# Side-chain replacements in a minibinder against a DUF5655 domain

The target was a DUF5655 domain-containing protein from Candidatus Marsarchaeota group 1, and the binder was a helical protein of 88 residues.

Target sequence: MSVVFDRLPEEKKKLVSQIRAAIMELDKDILEQVRPHRIVYSKGFAMRDFAELVLERGKVVLRTLSRNYTKTIEIRSAEDIEKALQEAKSALLFV

Starting binder sequence: SALRDYNFSARQLALLLKFLRRAARRMGGREYERAARAVERALLEAGGEVPAEDEEVTDEEMYEMVREQGMSNREFMRFVDELIRENA

Structure prediction before any mutation:
Amino acid sequence: MSVVFDRLPEEKKKLVSQIRAAIMELDKDILEQVRPHRIVYSKGFAMRDFAELVLERGKVVLRTLSRNYTKTIEIRSAEDIEKALQEAKSALLFV
Amino acid sequence: SALRDYNFSARQLALLLKFLRRAARRMGGREYERAARAVERALLEAGGEVPAEDEEVTDEEMYEMVREQGMSNREFMRFVDELIRENA
């Protein structure tokens, strides 16, 4: 887990682990890159992100890039994970 | 260092360098640039030629190199993360 997520309460760390695993299941060619303050997702070795997991003002958020637009989904519960996955799937189409 | 764990050839170091330069351009951040400079030094020490700054690597070349090292793509990215941390 990246350094920024290590300080989260255990409940939120579980959510982070759950969303990370779920994103990696979307496609066999998704690569995860753990950076000091965020986690970035790309397909293949193109190194163009379609999603990132970041801590903003104490909140775990997933950002997706879709045709020059970003969407931000706060991950508060397992229900938010399903919303985030739908947005990540949508963003993945434009990679 | 993480580079020594995998015994890259000069050709493979050149591919890795091109990949890190691509990552620096596309994702941003000084960490990729620092890692690229470390790989460049290793490439020169191995007697290899340094590719031009704008020379690209293909996905196929990267997949081949990663397989040659006996790594999964995800293991390779963990190696890249470690290389970045070493050169932070």

The site on the target ran from helical M24, through a short loop and the I30–R35 strand, to a second strand and the G44–D49 loop. All structures and outcomes described here were computed, and none was tested experimentally. Each variant was made from the best design so far, the incumbent, and compared with it. Replacements always refer to the binder.

## The G44–D49 loop and the I30–R35 strand

R26L replaced a helix 1 arginine that hydrogen-bonded to the backbone of target A46 and lay against M47 and the like-charged R48. Modelled in complex with the target, the variant was seemingly a weaker binder. It had no reliable placement, perhaps because leucine offered nothing polar to this edge of the loop.

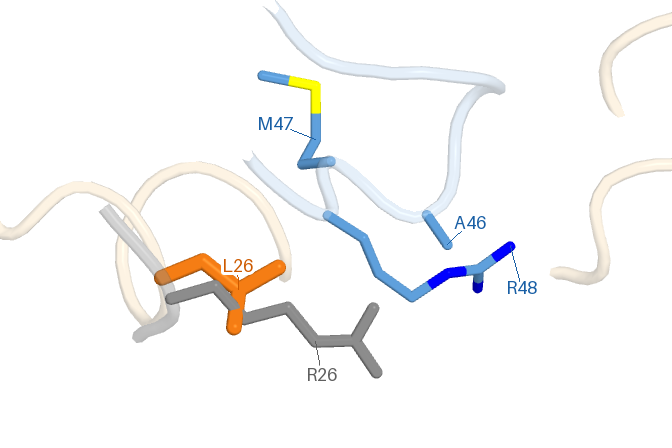
R26L beside target A46, M47 and R48, with the old side chain in gray, the new one in orange and target residues in blue, as in every close-up. Only one of the repeated predictions is pictured each time, with dashes for its possible hydrogen bonds; the discussion ignores those that don't recur across predictions.

D81N altered a helix 4 aspartate that hydrogen-bonded to the backbone of target V34. The result was greatly improved predicted binding, and the variant became the incumbent. N81 bonded to the backbone of both target E32 and V34 and rested against Q33 and V34. An amide can donate and accept hydrogen bonds, which probably suited the strand better than a carboxylate did.

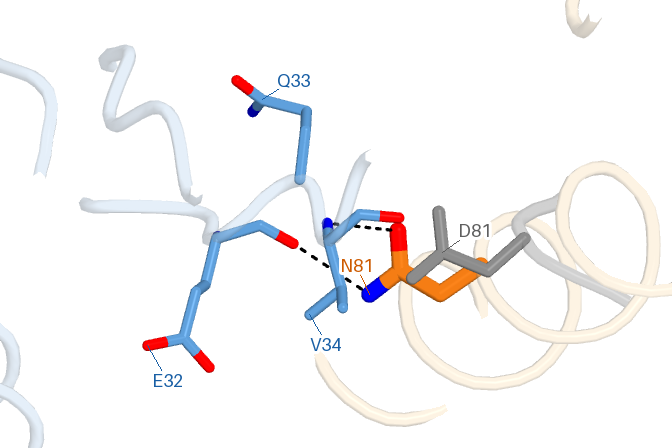
D81N with target E32, Q33 and V34.

R22Q shortened a helix 1 residue that bonded to the backbone of target F45 and touched A46 and M47. Relative to the incumbent, predicted binding deteriorated sharply. Q22 only grazed F45, although binder D59 gained bonds to the loop backbone. In these surroundings, that exchange apparently did not make up for the arginine.

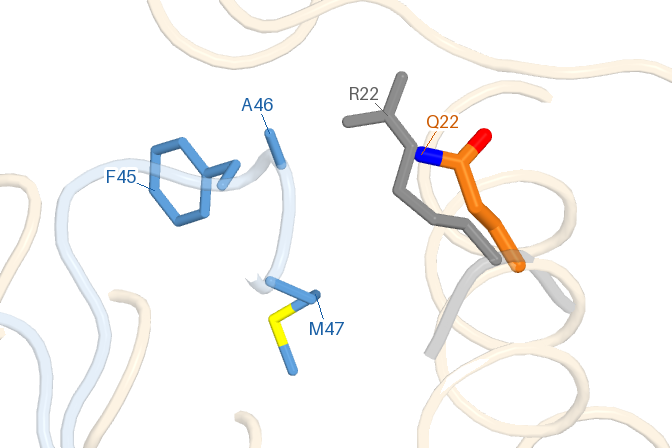
R22Q with target F45, A46 and M47.

Y63M removed a helix 3 ring that lay against target F45. It greatly weakened the expected affinity for the target. The complex could not be modelled with confidence, suggesting that flexible methionine was a poor substitute for a broad aromatic face.

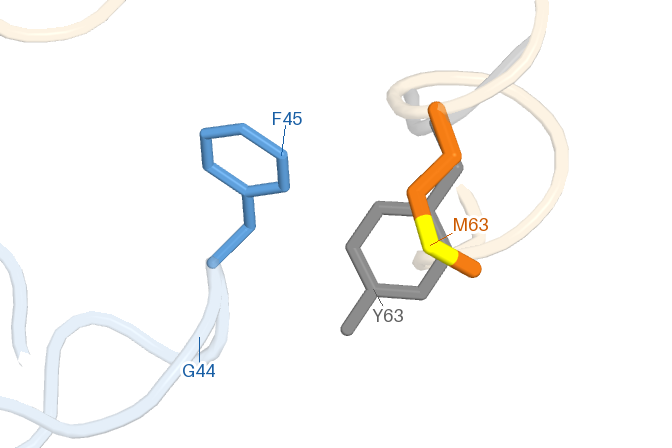
Y63M, laid onto the earlier design's pose, with target G44 and F45.

## Helix 4, the M24–I30 segment and neighbouring contacts

I84M changed a helix 4 residue that only brushed target V34 and R35. The prediction indicated an affinity gain, and this became the incumbent, carrying N81 and M84. The methionine itself scarcely reached V34, while binder R74 gained contact with target K28 and some packing elsewhere was lost. These small shifts did not clearly explain the gain.

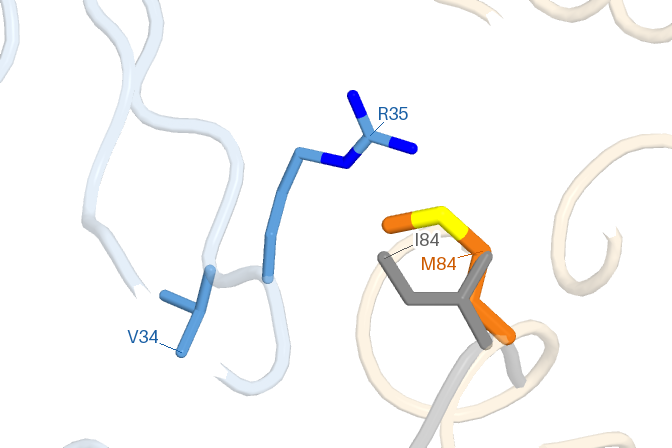
I84M with target V34 and R35.

R22A+R74L replaced two arginines: R22 bonded to the backbone of target F45, while R74, in helix 4, bonded to that of M24, D27, K28 and I30. The modelled variant appeared to be a much weaker binder. A22 kept no steady contact and L74 hardly touched target M24. Neither side chain could form hydrogen bonds, but their shares of the loss could not be separated here.

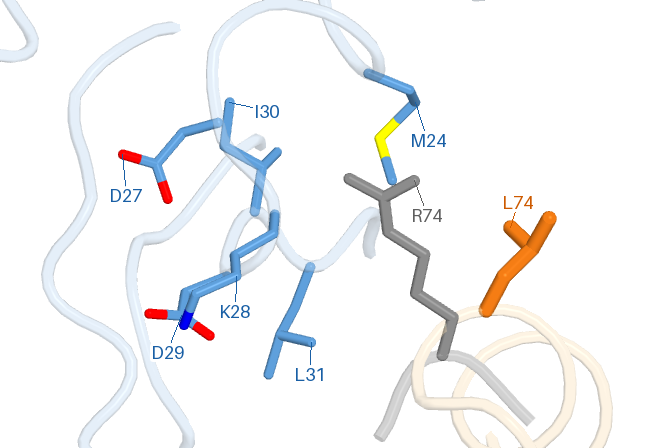
R74L with target M24 and the D27–L31 stretch.

D59R+R74E reversed two charges, at a helix 3 aspartate that skimmed target F45 and A46 and at the arginine bound along the M24–I30 backbone. The outcome was far poorer predicted binding, with no dependable pose. Glutamate cannot donate hydrogen bonds to backbone carbonyls, and R59 may have been repelled by target R48; either could have contributed.

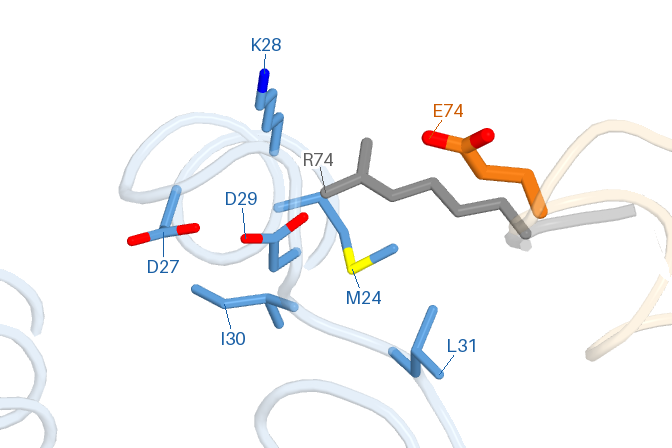
R74E, laid onto the earlier design's pose, with target M24 and the D27–L31 stretch.

M27R put a charge in helix 1, where methionine had packed against target Q33, V40, M47 and D49 and bonded to R35 through its backbone. Computed binding fell below that of the incumbent. R27 formed a salt bridge with target D49, bonded to S42 and still touched M47, but binder Y32 lost its bond to target Q33, as did N81 to the E32 backbone. With R22 still present, the new polar contacts seemingly did not repay the losses.

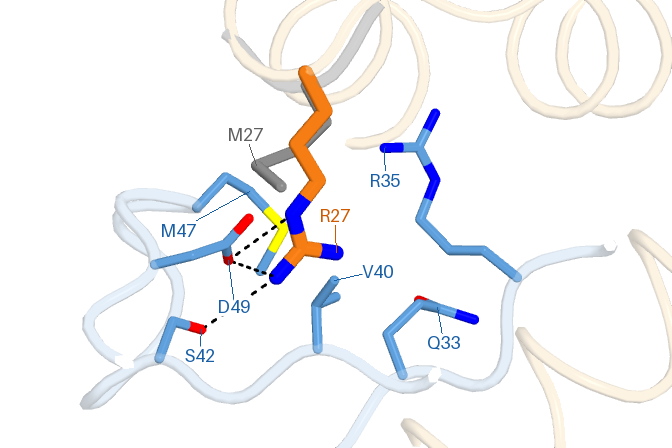
M27R with target Q33, R35, V40, S42, M47 and D49.

N73P replaced a helix 4 asparagine resting on target F45. It left predicted affinity about as it was and was not retained. Proline also rested on F45, although binder V66 and M77 lost touch with the ring. The position evidently did not depend on an amide.

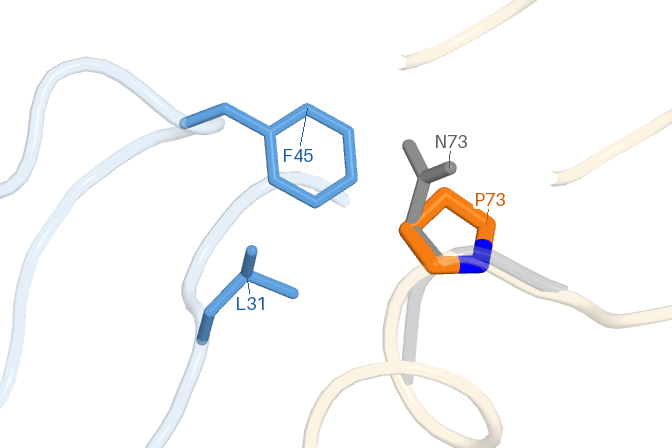
N73P with target L31 and F45.

R74L, now alone, removed the arginine that bonded along the target's M24–I30 backbone and packed against M24 and K28. A large affinity loss was predicted, and no trustworthy pose emerged. This isolated the importance of R74, whose guanidinium group probably anchored the end of the target helix by donating hydrogen bonds that leucine could not.

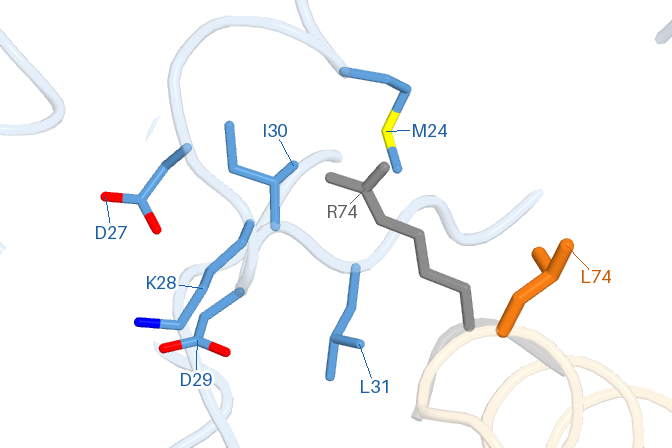
R74L with target M24 and the D27–L31 stretch.

## The surfaces around M47 and F45

A23V enlarged a helix 1 alanine in contact with target M47. In the modelled complex, the variant seemed a weaker binder. Valine still touched M47, but binder R26 no longer did, and binder E31 lost its salt bridge with target R35. The branched side chain may have crowded a close fit.

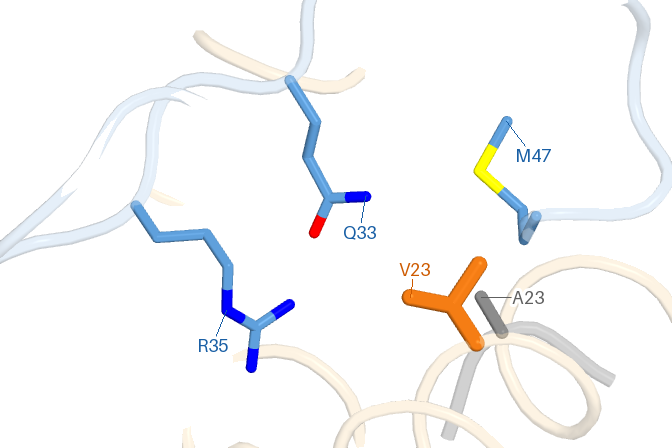
A23V with target Q33, R35 and M47.

R22Q+M27R combined two earlier replacements, removing the bond from R22 to the target F45 backbone and the methionine that spanned Q33, V40, M47 and D49. The net result was improved predicted binding, and both joined N81 and M84 in the new incumbent. Q22 lay against target M47, R27 paired with D49, and binder D59 bonded to the F45 backbone. Each replacement had been unfavourable alone, so they appeared to be coupled. Moving the positive charge along helix 1, instead of adding or removing one, may have been what mattered.

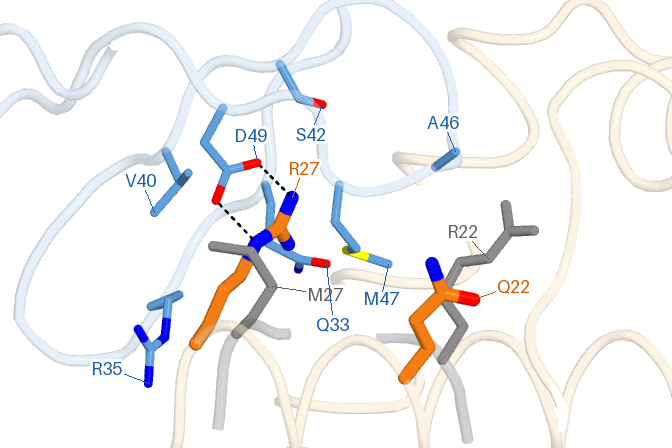
R22Q+M27R with target Q33, R35, V40, S42, A46, M47 and D49.

A23H+M77Y introduced rings at the alanine against target M47 and at a helix 4 methionine touching target L31, Q33 and F45. Compared with the incumbent, expected binding declined steeply, and the binder found no convincing placement. Crowding was a plausible cause, consistent with A23V, though neither replacement was examined alone.

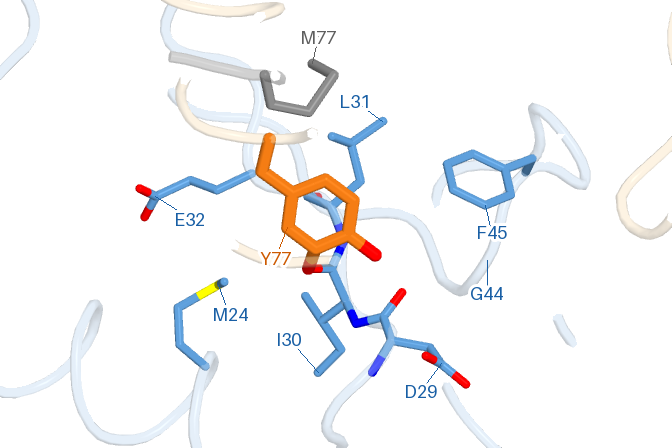
M77Y with target M24, the D29–E32 stretch, G44 and F45.

E31H+V66T replaced a helix 2 glutamate that paired with target R35 and touched P36, and a helix 3 valine against F45. The pair greatly reduced computed affinity and left the pose unresolved. Histidine lacked the negative charge, and threonine brought a hydroxyl to a nonpolar contact; either might have been responsible.

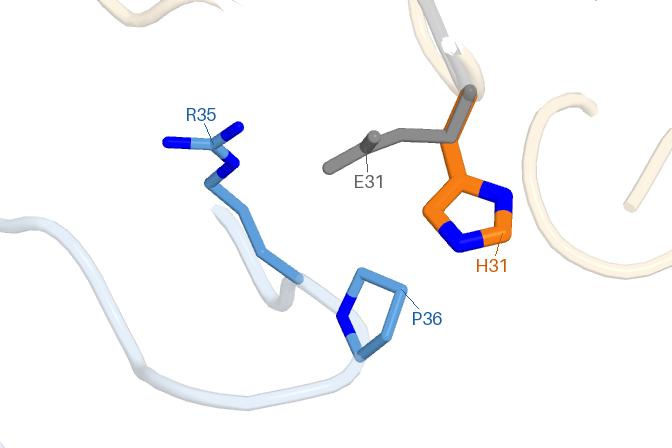
E31H, laid onto the earlier design's pose, with target R35 and P36.

R26H+Y32A changed the arginine lying on target M47 and a helix 2 tyrosine against Q33 and R35. Little change in affinity was predicted, and the incumbent stood. H26 kept the M47 contact and A32 barely reached R35, while binder R27 gained bonds to target Q33 and R38. These may have offset the missing tyrosine. Histidine, unlike the earlier leucine, also kept position 26 polar, although the background differed.

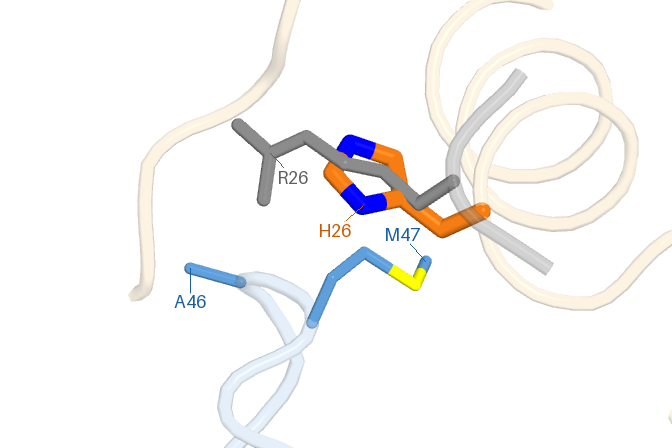
R26H with target A46 and M47.

R27M restored methionine in place of the arginine paired with target D49, leaving Q22. The modelled variant was apparently a far weaker binder. M27 touched target M47 and D49 without a salt bridge, and binder Q22, A23 and R26 all lost contact with M47. This echoed R22Q alone and supported the inference that Q22 depended on R27.

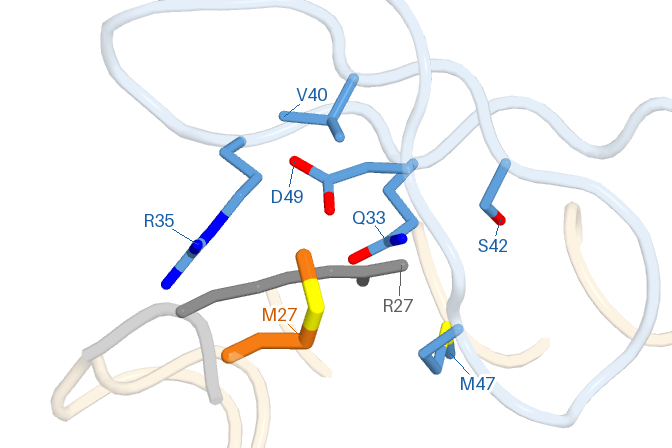
R27M with target Q33, R35, V40, S42, M47 and D49.

## R35, P36 and the rest of the site

E31I+R74I placed isoleucines at the glutamate paired with target R35 and the arginine bonded to the backbone of M24, D27 and I30. The prediction came down to poorer binding. Binder I31 retained only the contact with target P36, and I74 had no lasting partner. The lost polar interactions were the likely cause, though the contacts did not explain why the decline was milder than for R74L in an earlier incumbent.

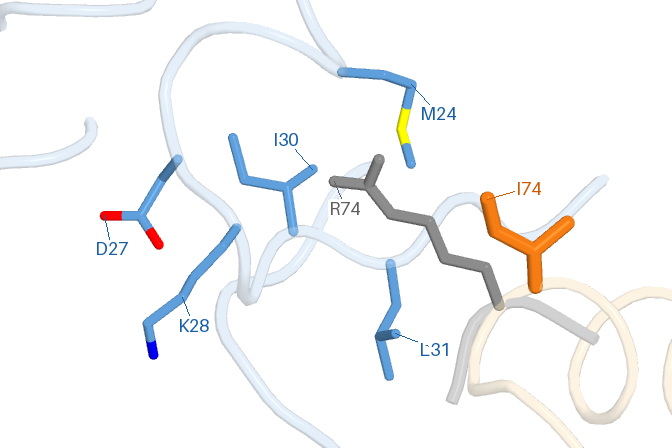
R74I with target M24, D27, K28, I30 and L31.

V66L lengthened the valine against target F45. Predicted binding worsened relative to the incumbent. Leucine still touched F45, but binder Q22 and R26 left target M47, and binder G28 lost its backbone bond to R35. Despite new contacts by Q22 and R27, the extra bulk probably disturbed the fit.

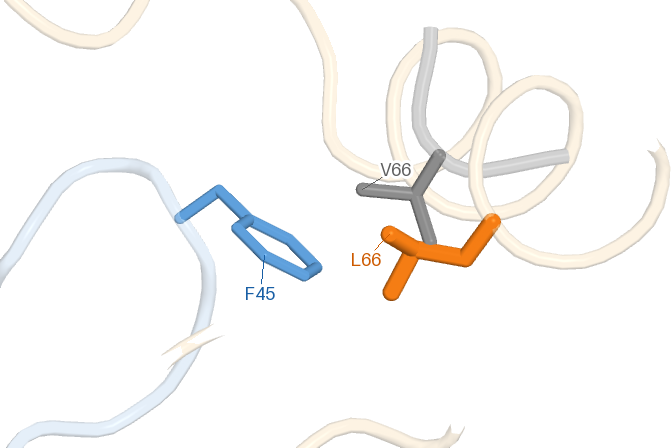
V66L with target F45.

E31S trimmed the glutamate that paired with target R35 and lay against P36. It lowered the expected affinity for the target. Serine held no consistent contact, and binder M84 lost its packing against target Q33. Together with the histidine and isoleucine variants, this suggested that the position needed a negative charge able to reach R35.

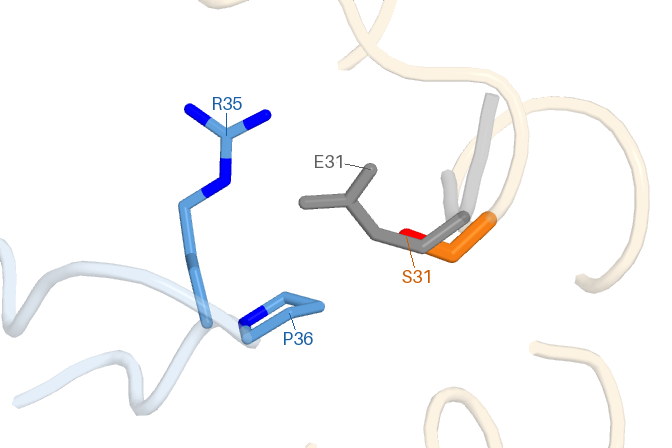
E31S with target R35 and P36.

## What the target favoured in a binder

The best design overall carried R22Q+M27R+D81N+I84M. It had a confidently modelled interface and was predicted to bind far better than the starting design.

Final binder sequence: SALRDYNFSARQLALLLKFLRQAARRRGGREYERAARAVERALLEAGGEVPAEDEEVTDEEMYEMVREQGMSNREFMRFVNELMRENA

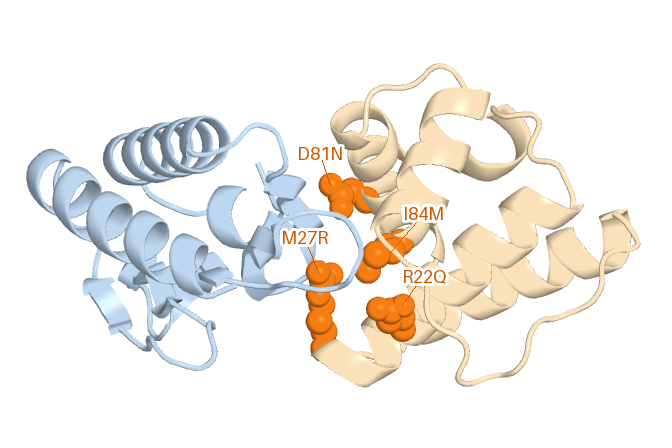
The final complex, with the target in pale blue, the binder in pale orange and the side chains that differ from the start as orange spheres.

The predictions favoured a closely fitted, largely nonpolar surface around target F45 and M47. Binder F19, M62, Y63, V66, N73, F76 and M77 surrounded F45, with an aromatic ring preferred at 63 and valine preferred to leucine at 66. Against M47, position 23 did best as alanine. Position 73 tolerated proline, and histidine at 26 was tolerated together with alanine at 32.

Around this core, the predictions favoured specific polar partners: arginine at binder position 74 for the target's M24–I30 backbone, asparagine at 81 for the Q33–V34 stretch of strand, and glutamate at 31 for R35. Arginine at 27, paired with target D49, was favoured only alongside glutamine at 22. Methionine at 84 helped for reasons that remained unclear.

The changes to avoid, by the same predictions, were removing R74 or the charge at 31, making position 26 aliphatic, adding bulk at 23 or 66, and adopting either half of the Q22–R27 pair without the other.